# Mutating a nanobody against a Bradyrhizobium tetratricopeptide repeat protein

The target, a tetratricopeptide repeat protein from Bradyrhizobium: MDPNLVIARHWSGWSQLWLGRGDAAVEQFSIALRLNPLHPHGICNALTGLAYAYFLAGRNEDALSCAAAAIRLIPIFPPAQFILAACHAASGRVEEAQRICAHAMQLFPNKRIAAYTSRMRRLDEAEMLAQALRIAGMPE

The starting binder, a nanobody: QVQLVESGGGLVRTGGSLRLSCAASGSISKILWTKWYRQAPGLQREWIATITSSGRTSYASSVEGRFTGSRENEETVYLYLNNLEPEDTAVYYCEVTSSSNGKLYWGQGTQVTVSS

Predicted starting complex, target first:
Amino acid sequence: MDPNLVIARHWSGWSQLWLGRGDAAVEQFSIALRLNPLHPHGICNALTGLAYAYFLAGRNEDALSCAAAAIRLIPIFPPAQFILAACHAASGRVEEAQRICAHAMQLFPNKRIAAYTSRMRRLDEAEMLAQALRIAGMPE
Amino acid sequence: QVQLVESGGGLVRTGGSLRLSCAASGSISKILWTKWYRQAPGLQREWIATITSSGRTSYASSVEGRFTGSRENEETVYLYLNNLEPEDTAVYYCEVTSSSNGKLYWGQGTQVTVSS
């Protein structure tokens, strides 16, 4: 297995996501999972990317499942923690979203909503994610 | 107070089509997600579609390919029901998640009846 092929799939996945091409992002992250199924950091990165892509697509249960799986592998990975909180907020589980976000903010006190939205080219998608994070209690 | 109004239900024959609408007003200033559910007599409420504030859609496998959601504007969402079958007979509800506070709001429902 060429590890540079897996890394390229991760980069492509995140790039497609930021460009607003969520279906292409899902394809790239899914390929990355198949190419390197035993490396926890690679698996966590791909699962986290899938969670963001699914959340933006309105596939909340798929997003939540991926985020939870990423956290089980690497509990101290900020993007996974915050997308999990966003999924709960979008599902109306506001207290759970706030609990998750408050815990994540204790671990990563300098993270702000812009850390997860500023690279997104589709401003409507960026605002949707920002609104979910705001409901969860994440600071601007 | 929040008012959600579903409309567009009715009686149609097998193979027919309907357009349902969900219109929000009142204190719901921005909608994060609109979800459609249905409840047939004697069954539990079933999720069938989600339309995001960005206009993205997702569907349950039971309706994918036959139902299409779309966003008209910030307050109104449509669900197009095509190739209807008697098993699609149900009360259809929209659920809205408010972006301001994350609370869920439900409409009263609109009846869809599909006859042979």

The site on the target is mostly helical. It offers nonpolar surface at F55, A57, A90 and M128, loop residues at G58, R59 and G92, and charged side chains that include D23, R122, D124 and E125. Numbering is sequential along each chain and follows no antibody scheme.

At the start, the binder meets this site with all three binding loops: L32 and W33 in CDR1; T50, T52, S54, R56 and S58 in CDR2; and T97, S99 and L104 in CDR3. Each step makes one mutation in the best binder so far, called the running best. All structures and effects on binding here come from computation, not experiment.

1. Could S99→G in CDR3 cost the binder some of its grip on the target? No, the predicted grip tightens. The serine rests against target Q131, whereas glycine only grazes Q131 and I135. Elsewhere, binder T50 gains a hydrogen bond to the backbone of target G58, and binder S58 comes to lie against target R59. Removing the side chain may let the whole binder settle more comfortably. The mutation is carried forward.

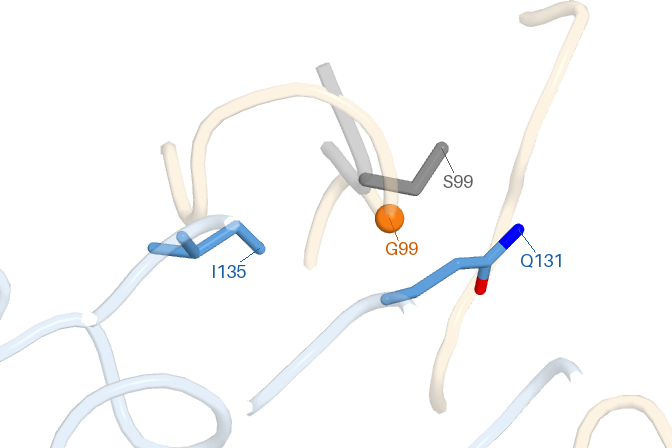
S99→G beside target Q131 and I135, with the old side chain in gray, the new in orange and target residues in blue. Each close-up shows one of several predicted models, with close polar atoms joined by dashes; the text follows the consensus of the predictions, so the two can differ.

2. Is the L32→Y variant, altered in CDR1, a stronger or weaker binder than the running best? Weaker, by prediction. Tyrosine keeps leucine's contacts with target A90 and M128, reaches Q131 and hydrogen bonds to the M128 backbone. However, binder T50 loses its hold on target G58, and binder S54 loses its hydrogen bond to target R122. The larger ring seems to win local contacts at the expense of CDR2.

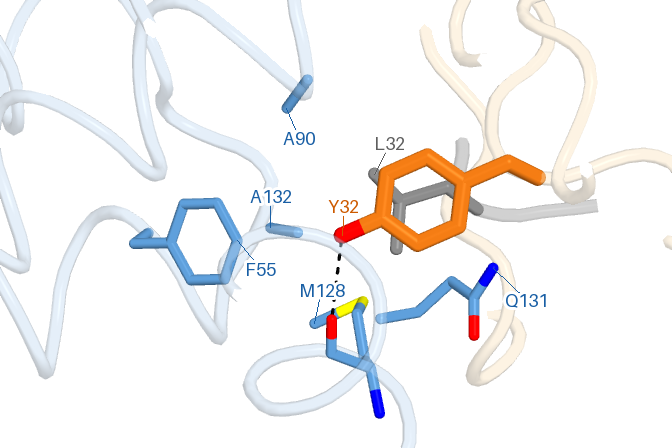
L32→Y among target F55, A90, M128, Q131 and A132.

3. Would L32→V leave the binder holding the target any differently from the running best? Yes, it is predicted to bind far more weakly. Leucine nestles against target A90 and M128, while the shorter valine only brushes M128 and Q131. Binder T50 and S58 also lose their hydrogen bonds to the target backbone. Together with the tyrosine result, this suggests that the nonpolar patch suits leucine's particular length and shape.

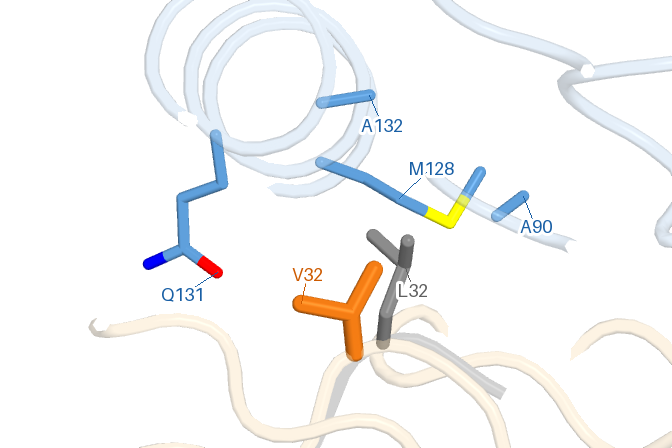
L32→V near target A90, M128, Q131 and A132.

4. Could T57→D in CDR2 cost the binder some of its grip? Yes, the computed grip loosens greatly. The threonine has no consistent contact with the target, and the aspartate variant cannot be placed reliably, so contacts do not explain the result. The new charge might disturb the loop that presents binder R56 and S58, but that is conjecture.

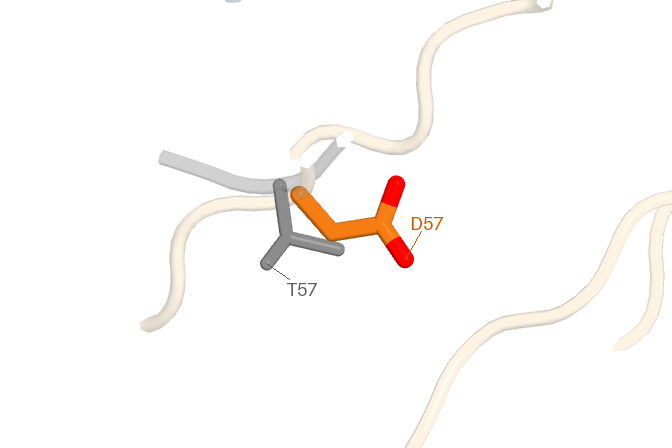
T57→D, with no target residue close enough to be drawn.

5. Is the W33→I variant, altered in CDR1, a stronger or weaker binder than the running best? It is modelled as weaker. Tryptophan spreads across target F55, G58, N60, A90 and M128, whereas isoleucine makes only glancing contact with A90 and M128. The hydrogen bonds from binder T50 and S58 to the target backbone also go. Being hydrophobic is apparently not enough, and the breadth of the ring probably ties these stretches of the site together.

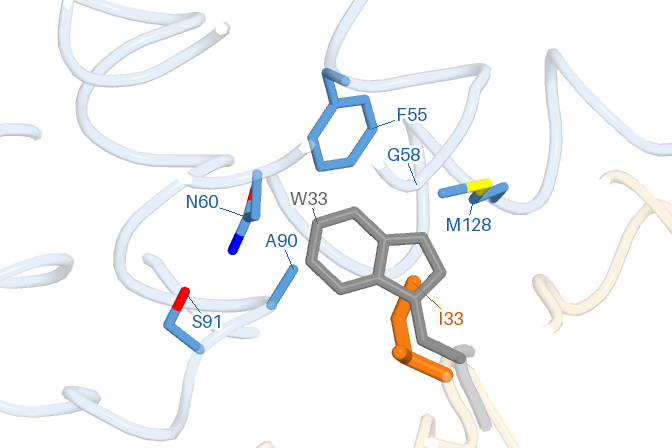
W33→I among target F55, G58, N60, A90, S91 and M128.

6. Would G99→E in CDR3 change how well the binder holds the target? Yes, predicted binding is far weaker. Glycine sits lightly by target Q131 and I135, and the glutamate variant yields no trustworthy arrangement to compare with it. A long side chain may simply lack room here, and the negative charge of nearby target E127 could add to the difficulty.

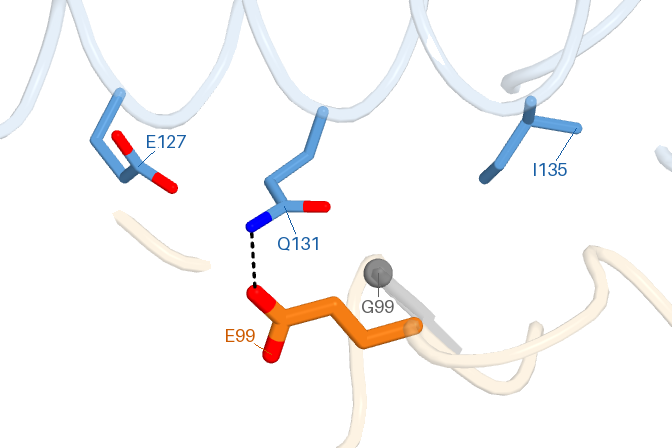
G99→E near target E127, Q131 and I135.

7. Could T50→S in CDR2 cost the binder some of its grip? No, the predicted grip becomes much tighter. Like threonine, serine lies against target G58 and hydrogen bonds to its backbone. The one contact that changes is the salt bridge from binder R56 to target E125, which is lost, so the contacts do not readily explain the gain. Perhaps shedding a methyl group while keeping the hydroxyl eases a close fit. The running best now carries both S99→G and T50→S.

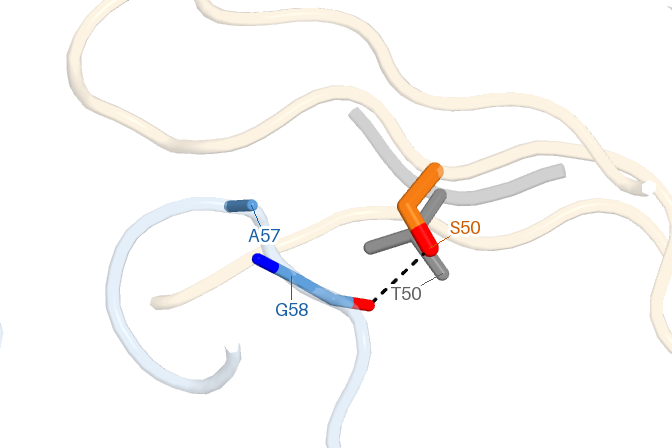
T50→S beside target A57 and G58.

8. Is the T52→I variant, altered in CDR2, a stronger or weaker binder than the running best? Far weaker, as computed. Threonine touches target A57 and M128, and isoleucine keeps only M128. Binder R56 also leaves target D23 and A57 to pair with E125, which brings it near the positive charge of target R122. Replacing the hydroxyl with nonpolar bulk appears to upset the arrangement of this loop.

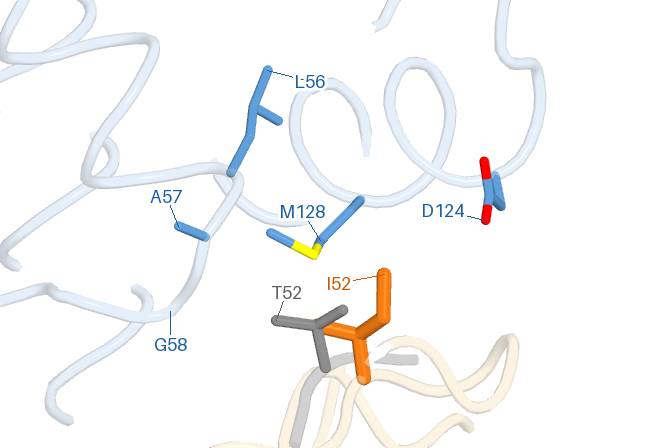
T52→I among target L56, A57, G58, D124 and M128.

9. Would R56→Y in CDR2 leave the binder holding the target any differently? Yes, it is expected to bind far more weakly. Arginine lies along target G22 and A57 and forms a salt bridge with D23. How the tyrosine variant would sit is uncertain, but a neutral ring cannot form that salt bridge, which is a likely reason for the loss.

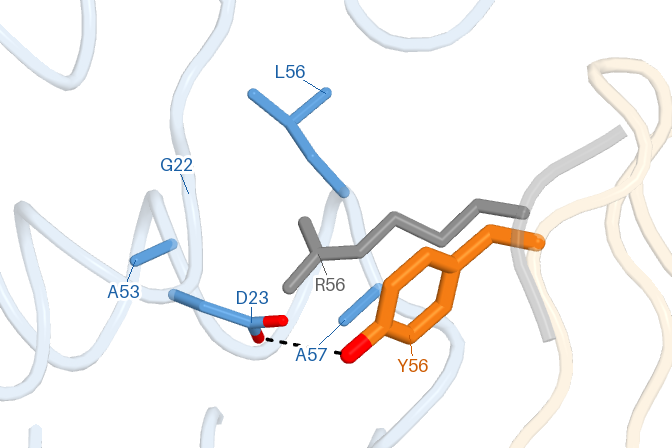
R56→Y near target G22, D23, A53, L56 and A57.

10. Could L104→I in CDR3 cost the binder some of its grip? No, the modelled grip stays about as before. Both side chains rest on target S91 and G92. They share the same size and nonpolar character, and this surface seems indifferent to where they branch. The running best keeps leucine.

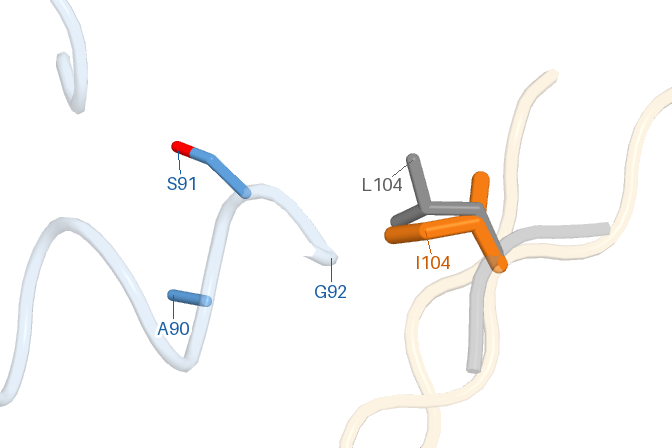
L104→I beside target A90, S91 and G92.

11. Is the T97→E variant, altered in CDR3, a stronger or weaker binder than the running best? The prediction is far weaker. Threonine sits against target A90, while the glutamate variant has no dependable placement on the target. A longer, charged side chain plausibly fits poorly by this nonpolar surface, where it would give up water without gaining a partner for its charge.

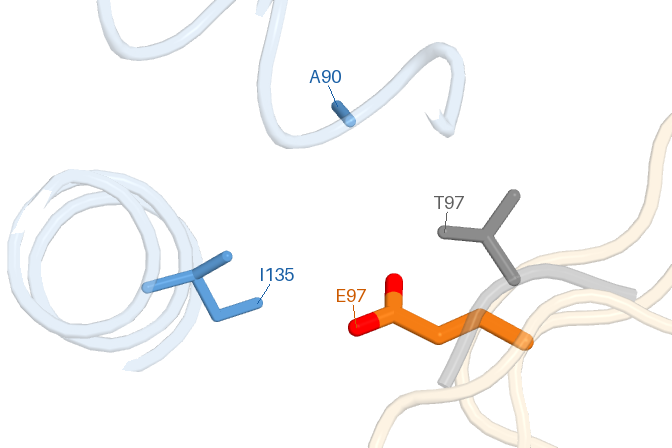
T97→E near target A90 and I135, with the variant laid onto the earlier design's pose.

12. Would G99→K in CDR3 change how well the binder holds the target? Yes, computed binding is far weaker. Glycine just skims target Q131 and I135, and with lysine no reliable complex emerges. Since opposite charges both fare badly here and even serine trails glycine, limited space or a need for glycine's flexible backbone is a likelier explanation than the sign of the charge.

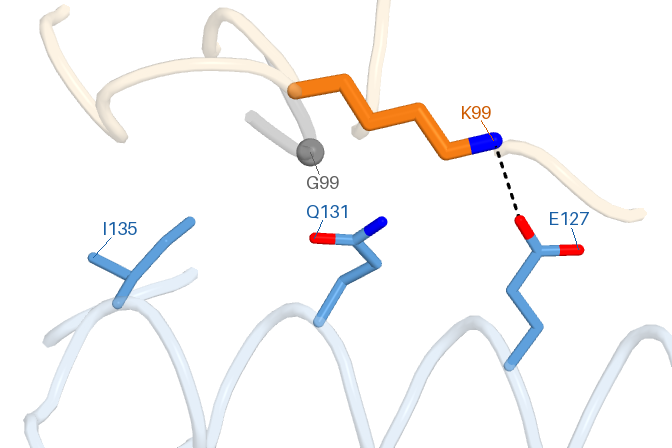
G99→K near target E127, Q131 and I135.

13. Could S58→K in CDR2 cost the binder some of its grip? Yes, the predicted grip loosens sharply. In the running best, serine hydrogen bonds to the backbone of target A57 and leans on R59. Lysine touches A57 but keeps neither interaction. Binder W33 also loses target N60, and binder R56 moves up against the like charge of target R122. A long side chain probably cannot occupy the place of the small hydroxyl.

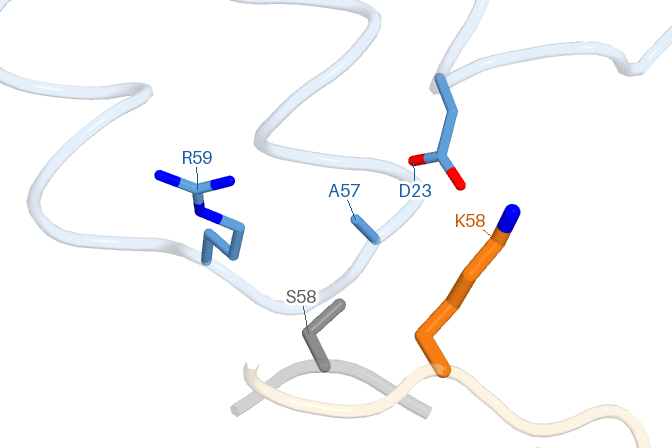
S58→K beside target D23, A57 and R59.

14. Is the G102→Y variant, altered in CDR3, a stronger or weaker binder than the running best? It is predicted to be far weaker. Glycine has only faint contact with target A89, G92, V94 and I135, and the tyrosine variant cannot be positioned with confidence. The ring may be too large for the gap, or the loop may need a backbone shape that glycine adopts easily.

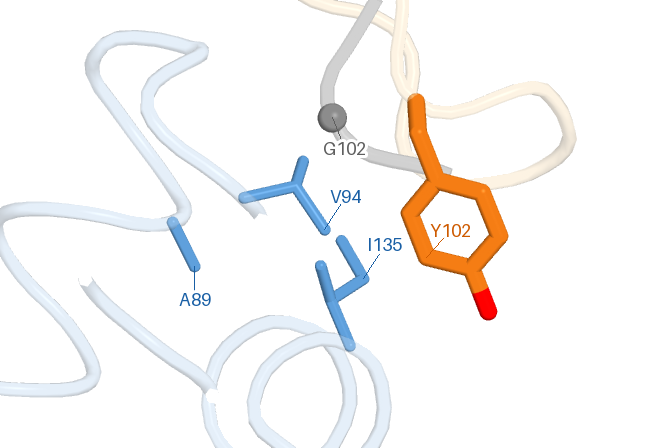
G102→Y near target A89, V94 and I135.

15. Would S54→K in CDR2 leave the binder holding the target any differently? Yes, more weakly in the model. Both residues touch target D124, but lysine forms no salt bridge with it, and the binder's backbone here loses its hydrogen bond to target R122. Binder R56 again trades target D23 for E125 and approaches R122. Although D124 and E125 are acidic, the neighboring R122 may make this part of the target a poor home for added positive charge.

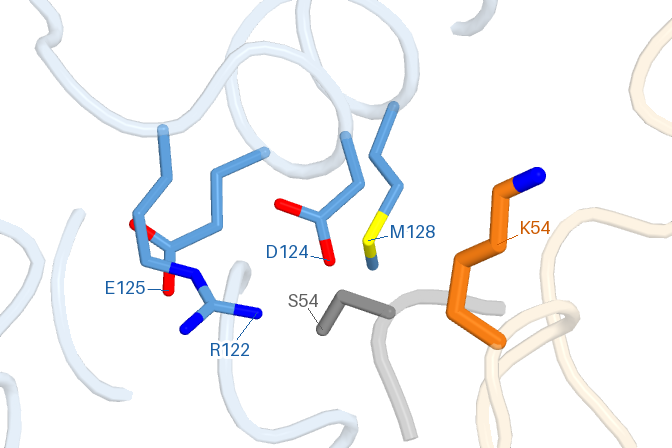
S54→K among target R122, D124, E125 and M128.

16. Could S58→V in CDR2 cost the binder some of its grip? Yes, the computed grip is much looser. Valine touches target A57 but has no hydroxyl to bond with its backbone, and the contact with target R59 disappears. The binder shifts, and its S50 loses hold of target G58. With both long lysine and compact valine faring poorly, serine's small size and hydrogen bond look like what this position needs.

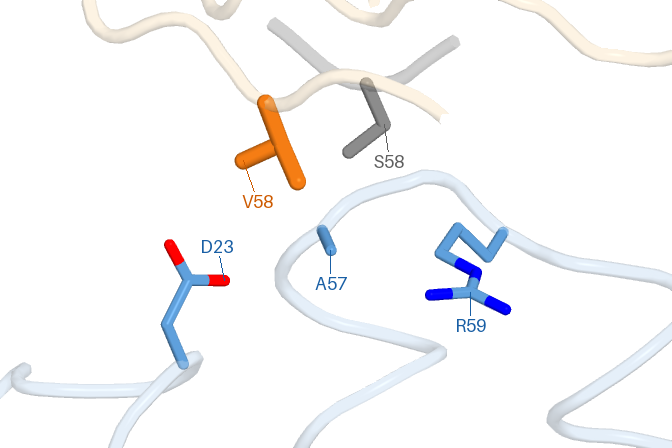
S58→V beside target D23, A57 and R59.

17. Is the L104→M variant, altered in CDR3, a stronger or weaker binder than the running best? Neither, as predicted binding is about on par. Methionine covers target S91 and G92 just as leucine and isoleucine do, which suggests that this contact accepts nonpolar side chains of several shapes. Leucine stays.

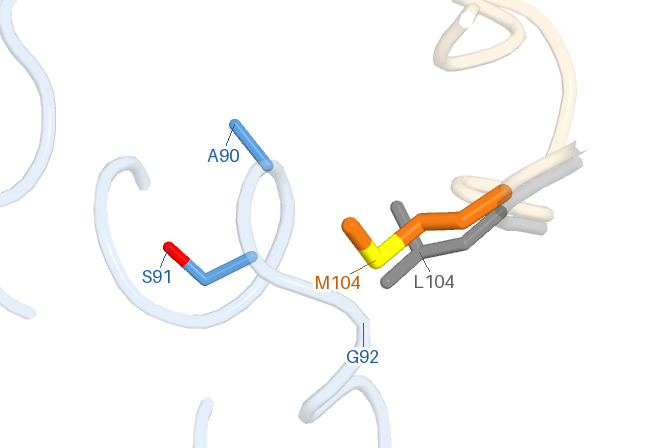
L104→M beside target A90, S91 and G92.

The best design overall carries S99→G and T50→S, and is predicted to bind far more strongly than the start: QVQLVESGGGLVRTGGSLRLSCAASGSISKILWTKWYRQAPGLQREWIASITSSGRTSYASSVEGRFTGSRENEETVYLYLNNLEPEDTAVYYCEVTSGSNGKLYWGQGTQVTVSS

Its interface is modelled with confidence, although it leaves binder K30 close to the like charge of target R134.

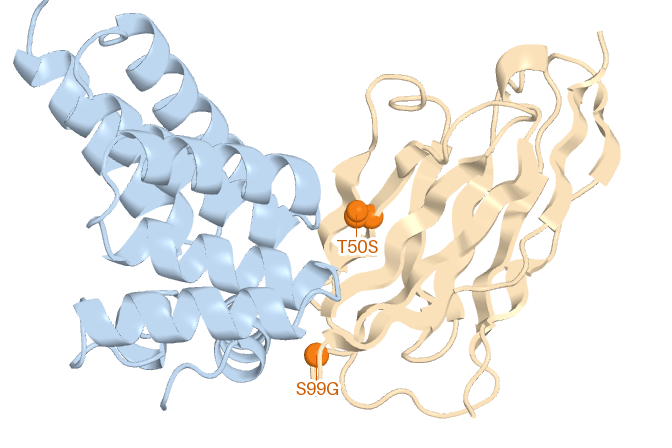
The final complex, with the target in pale blue, the binder in pale orange and the S99→G and T50→S positions as orange spheres.

Against this target, the predictions favor a binder that covers the nonpolar patch at target A90 and M128 with leucine at position 32 and a broad tryptophan ring at 33, supported by compact threonines at 52 and 97. They favor small hydroxyl side chains at binder positions 50 and 58, where serines hydrogen bond to the backbone of target G58 and A57. Binder position 56 does best as an arginine paired with target D23, and 54 as a serine whose backbone bonds to target R122. In CDR3, glycine is preferred at 99 and 102, while 104 accepts leucine, isoleucine or methionine.

The predictions disfavor bulk at those two glycines, a smaller side chain at binder 33, and either valine or tyrosine at 32. They also disfavor isoleucine at binder 52, lysine at 54 or 58, and an acidic side chain at 57 or 97, even though 57 makes no steady contact. Above all, they favor keeping CDR2 seated against target A57 and G58, since many of the variants computed to bind more weakly lose part of that fit.